The target is a mycobacterial protein containing a LAGLIDADG homing endonuclease domain.

Target sequence: MKEATEDFVRGLIHSDGCRVVANDRGVKSIRYHFTNHSEDILNLFTAALDWLGIPWTRSTKYVVSIYRKAATARLDEFIGPKV

Starting antibody Fv, with VH and VL each numbered sequentially: VH: EVKLVESGGGLVKPGGSLKLSCAASGFTLENKLMSWVRQTADKRLEWVASILLDSMIGYSGSVKGRFTISRDIARNILYLQMSSLRSEDTAMYYCARMLFLGSDIHHWGQGTLVTVSS VL: DVVVTQTPLSLPVSLGDQASISCRSSEVLTLGDGTTFLEWYLQKPGQSPKLLIYKASNRYPGVPDRFSGSGSGTDFTLKISRVEAEDLGVYYCFDARGRKRKFGGGTKLEIK

The predicted pose of the binder on its target:
């Protein structure tokens, strides 16, 4: 059921996003960032996240970020290495 | 002027099939959240299905596997293919453009009646 | 599955009264950047439903300011400050989260 929307999100993250492992005082955390200068593409990306129930933050005008542990874990279930 | 006009409702026997259409005018269906919502005689509303993109489709649990939402962008028509119909599917079926993705337009059609009866 | 519960089921009023309708969700309706995906609809007799409030508290364009929505998380309220005859009908709350979409059971606003 979710595979098409997951494929769409994976494609966008592979094209214009990244997965970062932050090390804050010995505590590792996972973060995803998606950067695009098109408001339409940002809106499609966040709409797909909302469709999947994945919370996000607009960290800058051009960047959408996913910080919450459960949200990044959910993305890790279907985001793979870039091809 | 935004308009949504549903058609294709009627009387059908249990187990039967029916295809509803919703003709849209005043906007194009592309990148709009389009939905089917049904209302039973007791006035309860039930979301049935939504489509935003071919990759973003959702169904209520009560219809999943039996109903298919689709659209023809060139003709600007939204569809609901219903199969394996049951008496509990009897309702007024509305086509709606719902708020999503920053859309500021919300609109419902007038509905088309589907009656599933022996 | 999410359960969306409205109270009361019937709300008799006199014209000019304040009316208050409650909606409770079994799940938190916050997604995205903290947006609360709760909508309120009015269906007048013989008409299709019409949107009144989106994102819990924002009036849809053209909706009179006597309508106000409030609440967050799982508990939401629609208030009508002075009921007019055109406000009569059935009110529904709606969980508008992406592919999780569920109407409340409705509240009939009627003249006593």
């Amino acid at each position: 059921m979710k595979e098409a929307t997951e494929d769409f999100v994976r494609g966008l993250i592979h094209s214009d996003g990244c997965r970062v492992v932050a090390n804050d005082r010995g505590v590792k955390s996972i973060r995803y960032h998606f950067t695009n200068h098109s408001e339409d593409i940002l809106n499609l990306f966040t709409a797909a996240l909302d469709w999947l129930g994945i919370p996000w933050t607009r960290s800058t005008k051009y960047v959408v970020s996913i910080y919450r542990k459960a949200a990044t874990a959910r993305l890790d279930e279907f985001i793979g290495p870039k091809v | 002027e935004v308009k949504l006009v549903e058609s294709g409702g009627g009387l059908v026997k249990p187990g039967g099939s029916l295809k509803l259409s919703c003709a849209a005018s005043g906007f194009t269906l592309e990148n709009k959240l389009m939905s089917w919502v049904r209302q039973t005689a007791d006035k309860r509303l039930e979301w049935v299905a939504s489509i935003l993109l071919d990759s973003m489709i959702g169904y209520s649990g009560s219809v999943k596997g039996r109903f298919t939402i689709s659209r023809d962008i060139a003709r600007n028509i939204l569809y609901l293919q219903m199969s394996s119909l049951r008496s509990e599917d009897t309702a007024m079926y509305y086509c709606a453009r719902m708020l999503f993705l920053g859309s500021d337009i919300h609109h419902w059609g007038q509905g088309t009646l589907v009656t599933v009866s022996s | 599955d999410v359960v969306v519960t409205q109270t009361p089921l019937s709300l008799p009023v006199s014209l000019g009264d304040q009316a208050s309708i409650s909606c409770r969700s079994s799940e938190v309706l916050t997604l995205g950047d903290g947006t609360t995906f709760l909508e309120w609809y009015l269906q007048k007799p013989g008409q299709s439903p019409k949107l009144l409030i989106y994102k819990a508290s924002n009036r849809y364009p053209g909706v009179p300011d006597r309508f106000s929505g409030s609440g967050s998380g799982t508990d939401f309220t629609l208030k009508i400050s002075r009921v007019e005859a055109e406000d009569l009908g059935v009110y529904y709350c709606f969980d508008a989260r992406g592919r999780k979409r569920k109407f409340g059971g409705g509240t009939k606003l009627e003249i006593k």

Every structure here is computed, and every verdict on binding comes from scoring those predicted interfaces, not from measurement.

## Trial 1: VL 32

Problem: With the starting design as the template, what does VL Gly32→Ala do in CDR-L1?

Solution: It ranks lower, so the template stays. Neither design settles reliably on the target, leaving no contacts to explain the difference.

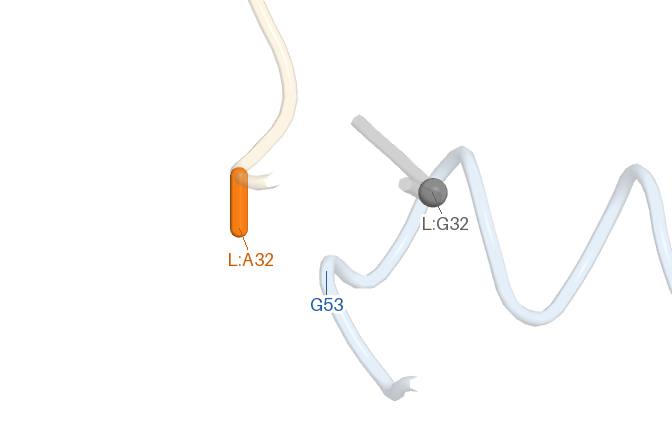
VL Gly32→Ala overlaid near target Gly53, with the old side chain gray, the new one orange and the target blue. In every panel, a dashed line is a polar contact in that particular model; some don't hold up in repeat predictions, and the text doesn't count them.

## Trial 2: VH 50

Problem: How does VH Ser50→Glu, a negative charge in CDR-H2, fare?

Solution: The swap is predicted to be harmful and is dropped. Placement is again uncertain for both designs, so the cause is unknown.

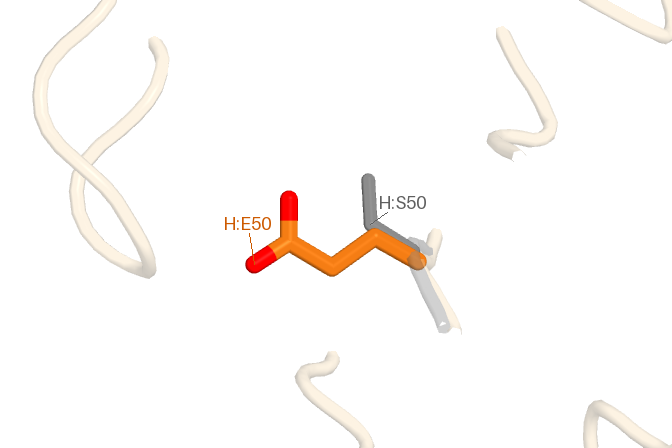
VH Ser50→Glu overlaid, with no target residue near enough to draw.

## Trial 3: VL 31

Problem: What comes of moving a side-chain branch with VL Leu31→Ile in CDR-L1?

Solution: Predicted binding is improved, and this becomes the template. A credible complex appears, with VL Ile31 resting against target Asp50. Branching nearer the backbone may steady the loop.

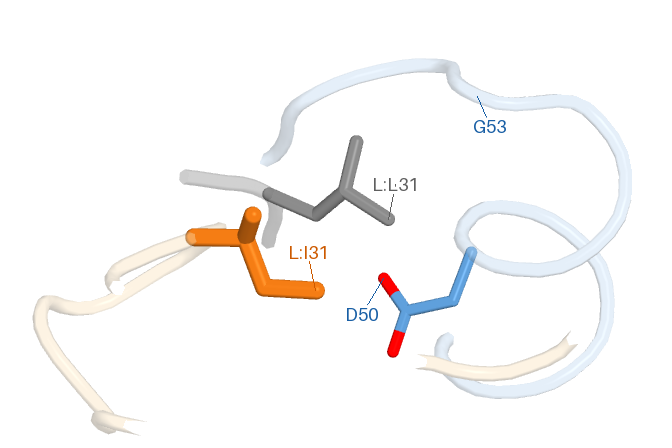
VL Leu31→Ile beside target Asp50 and Gly53.

## Trial 4: VL 32

Problem: How does the new template respond to VL Gly32→Arg?

Solution: It ranks far lower, and glycine stays. VL Gly32 grazes target Trp56, whereas the arginine variant has no dependable placement. A long, charged side chain may not fit beside that loop.

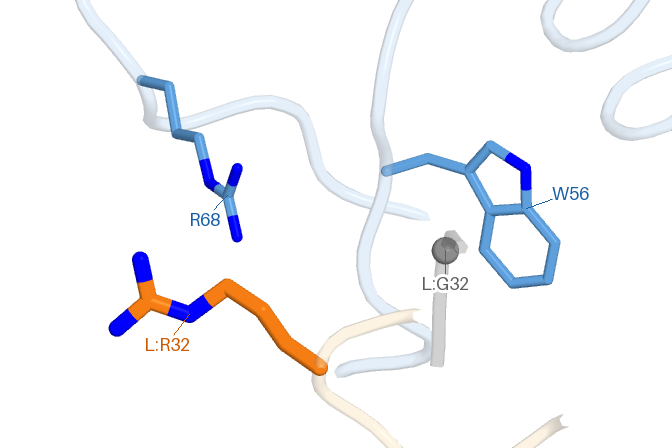
VL Gly32→Arg overlaid near target Trp56 and Arg68.

## Trial 5: VH 58

Problem: What happens when VH Gly58→Tyr adds a ring to CDR-H2?

Solution: Predicted binding is sharply reduced, so the swap is discarded. The glycine brushes target Trp51, and with tyrosine the complex becomes uncertain. Space or backbone freedom may matter here.

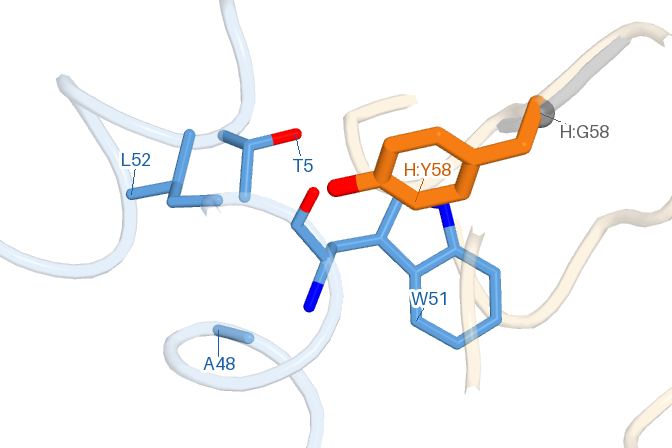
VH Gly58→Tyr overlaid near target Ala48, Trp51 and Leu52.

## Trial 6: VL 31, 32 and 99

Problem: What do VL Ile31→Lys, Gly32→Tyr and, in CDR-L3, Arg99→Ile do together?

Solution: The set ranks far lower and is dropped. The original residues meet target Asp50, Trp56 and Trp51, respectively, but the variant finds no reliable fit. This trial cannot single out a cause.

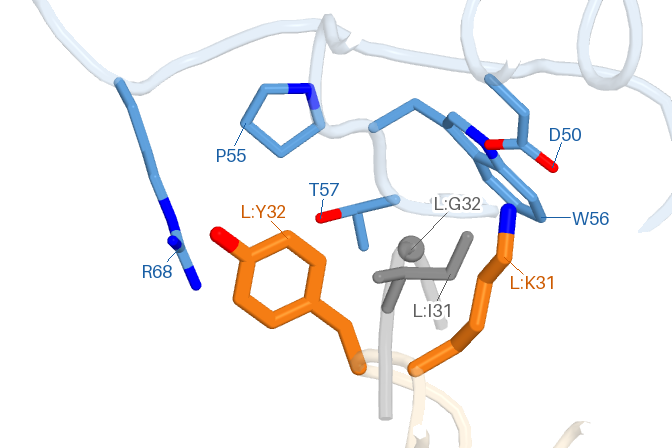
VL Ile31→Lys and Gly32→Tyr overlaid near target Asp50, Trp56 and Arg68.

## Trial 7: VH 53 and 57, VL 98

Problem: How do VH Leu53→Phe, VH Ile57→Ser and VL Gly98→Leu fare as a group?

Solution: They are predicted to be very harmful, and none is kept. In the template, VH Leu53 lies against target Phe8 while the other two skim target Trp51. The variant's placement is unresolved, and the swaps' effects cannot be separated.

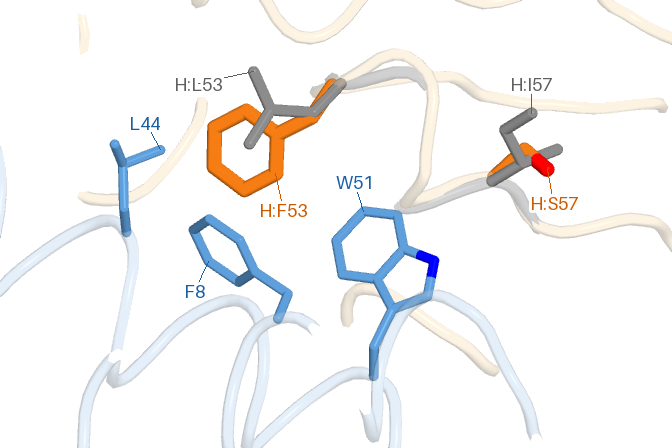
VH Leu53→Phe and Ile57→Ser overlaid near target Phe8, Leu44 and Trp51.

## Trial 8: VH 55

Problem: What follows from VH Ser55→Gly in CDR-H2?

Solution: Predicted binding is reduced, so serine stays. It presses against target Ala4 and hydrogen-bonds to target Thr5 through its backbone. Glycine has the same backbone groups yet gives no convincing complex, perhaps because it loosens the loop.

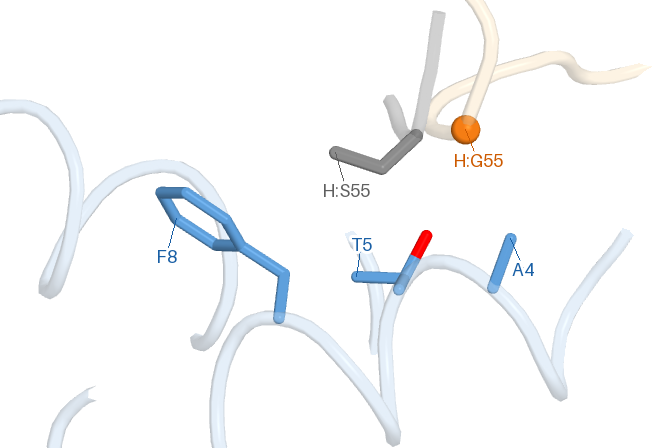
VH Ser55→Gly beside target Ala4, Thr5 and Phe8.

## Trial 9: VL 99

Problem: What does VL Arg99→Ile do alone?

Solution: It ranks far lower and is set aside. The arginine lies against target Trp51, but isoleucine leaves the complex uncertain. A branched, nonpolar residue apparently suits this spot poorly, and could account for trial 6 by itself.

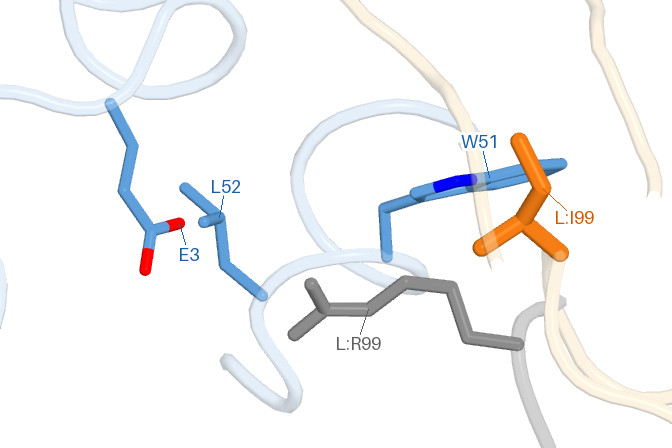
VL Arg99→Ile overlaid near target Glu3, Trp51 and Leu52.

## Trial 10: VL 33 and 99

Problem: What about VL Asp33→Tyr in CDR-L1 together with VL Arg99→Asp?

Solution: Predicted binding is greatly reduced, and the template stands. The original residues contact target Trp56 and Trp51, respectively, while the variant lacks a trustworthy placement. VL Asp99 might repel target Glu3, but either swap could be responsible.

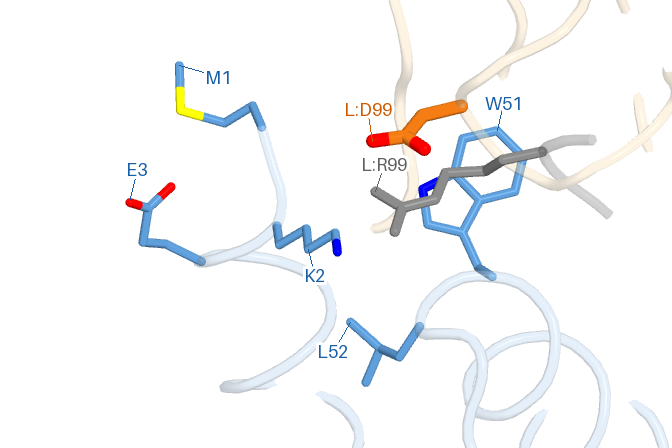
VL Arg99→Asp near target Glu3, Trp51 and Leu52.

## Trial 11: VH 55 and VL 37

Problem: What results from pairing VH Ser55→Val with VL Phe37→Arg in CDR-L1?

Solution: The pair is predicted to be helpful and joins the template. Valine keeps the packing against target Ala4 and both hydrogen bonds to target Thr5, so serine's hydroxyl seems dispensable. VL Phe37 grazes target Asp50, whereas arginine makes no lasting contact.

Elsewhere, VH Ser50 reaches target Trp51, while VH Leu53 leaves target Phe8 and VH Met56 leaves target Thr5. Valine may stiffen the loop, but neither swap can claim the gain alone.

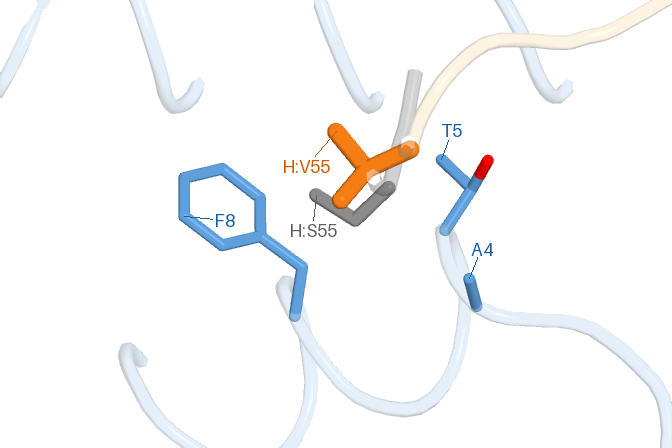
VH Ser55→Val beside target Ala4, Thr5 and Phe8.

## Trial 12: VH 101, VL 32 and 99

Problem: How does VH Leu101→Ile in CDR-H3 combine with VL Gly32→Ser and VL Arg99→Asn?

Solution: The trio ranks higher and becomes the template. VH Leu101 only skims target Asn43 and Ala47, whereas isoleucine sits firmly against Ala47. VL Ser32 turns a glancing contact with target Trp56 into packing and a hydrogen bond to its backbone.

By now VL Arg99 forms a salt bridge with target Glu3 but also lies near the like-charged target Arg74. Neutral asparagine sheds both interactions, still packs against target Trp51, and hydrogen-bonds to it backbone to backbone. Each swap's share is unknown.

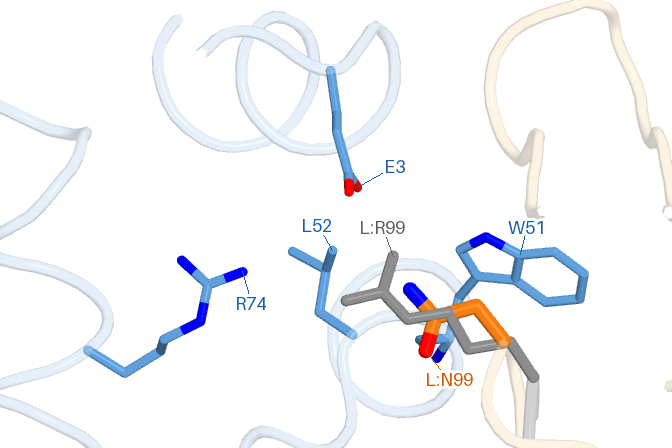
VL Arg99→Asn near target Glu3, Trp51 and Arg74.

## Trial 13: VH 50

Problem: What does a large ring do in VH Ser50→Trp?

Solution: It is predicted to be very harmful and is dropped. Both residues pack against target Trp51. VH Phe100 gains target Leu44, and VH Ile101 trades target Ala47 for Asn43, suggesting that the bulk shifts the antibody along the helix.

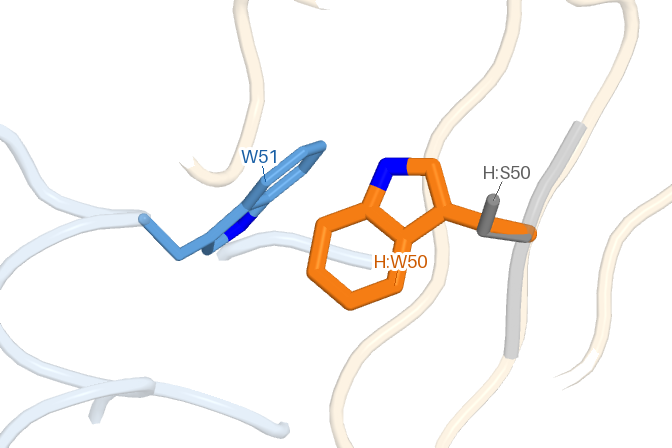
VH Ser50→Trp overlaid beside target Trp51.

## Trial 14: VH 58

Problem: How does VH Gly58→Asp fare?

Solution: The variant ranks lower, so glycine remains. Aspartate presses more closely on target Trp51, which VL Arg101 also reaches, but VH Ile101 again slips from target Ala47 to Asn43. Together with trial 5, this suggests that a side chain here disturbs the fit.

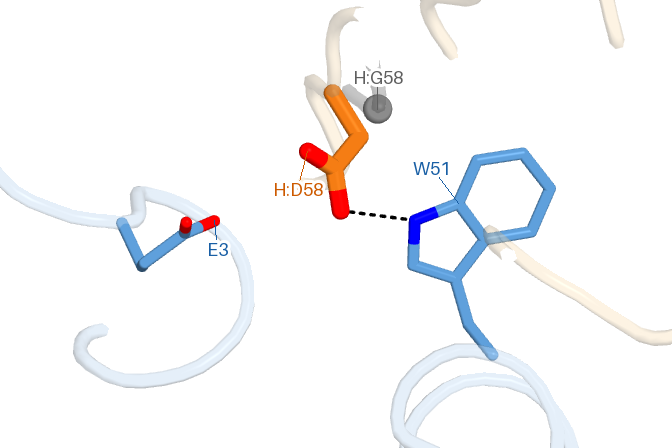
VH Gly58→Asp near target Glu3 and Trp51.

## Trial 15: VH 101

Problem: What does VH Ile101→Tyr do in CDR-H3?

Solution: Predicted binding is improved, and the swap is kept. Isoleucine packs against target Ala47 alone, while tyrosine spans Asn43, Leu44 and Ala47. Its broad ring probably suits this helical face, where alanine leaves room. VH Ile57 also gains a backbone hydrogen bond to target Trp51.

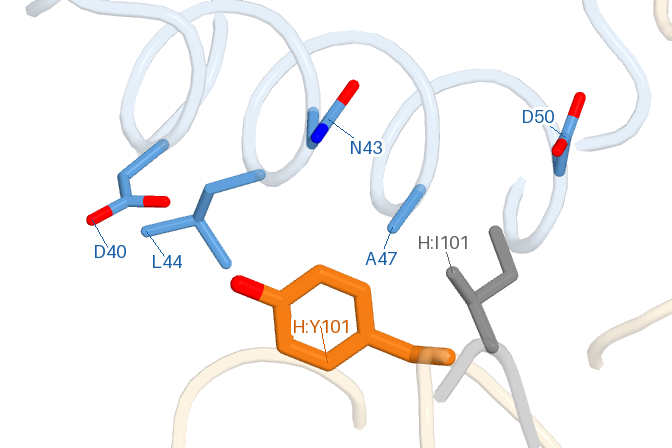
VH Ile101→Tyr beside target Asn43, Leu44 and Ala47.

## What this target wants

The best design carries VH Ser55→Val and Leu101→Tyr, with VL Leu31→Ile, Gly32→Ser, Phe37→Arg and Arg99→Asn. It ranks far higher than the start, although its predicted interface is only moderately certain.

Final sequence: VH: EVKLVESGGGLVKPGGSLKLSCAASGFTLENKLMSWVRQTADKRLEWVASILLDVMIGYSGSVKGRFTISRDIARNILYLQMSSLRSEDTAMYYCARMLFYGSDIHHWGQGTLVTVSS VL: DVVVTQTPLSLPVSLGDQASISCRSSEVLTISDGTTRLEWYLQKPGQSPKLLIYKASNRYPGVPDRFSGSGSGTDFTLKISRVEAEDLGVYYCFDARGNKRKFGGGTKLEIK

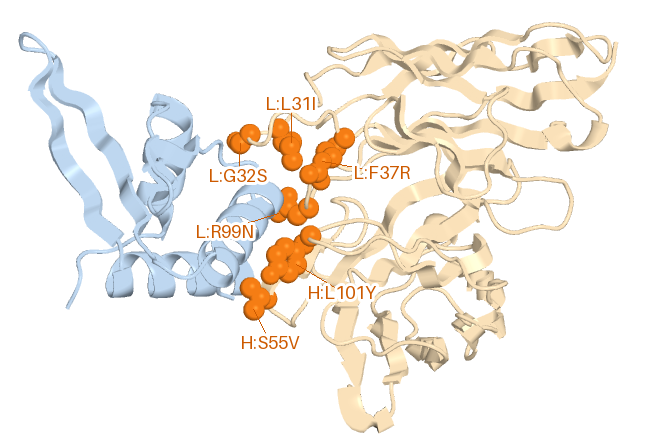
The whole final complex, with the target pale blue, the binder pale orange and the changed side chains as orange spheres.

The predictions favor surrounding target Trp51 with VH Leu33, Ser50, Met56 and Phe100, supported by backbone hydrogen bonds from VH Ile57 and VL Asn99. Along the same helix, they favor an aromatic ring at VH 101 and isoleucine at VL 31.

Two further preferences come from combined swaps and are less certain. Valine at VH 55 bonds through its backbone to target Thr5 and packs against target Phe8. A small polar residue at VL 32 meets the backbone of target Trp56.

The predictions disfavor replacing VH Gly58 with tyrosine or aspartate, enlarging VH Ser50 to glutamate or tryptophan, and placing glycine at VH 55, arginine at VL 32 or isoleucine at VL 99. Extra contact with target Trp51 is not enough in itself, and designs that also keep VH 101 against target Ala47 fare better.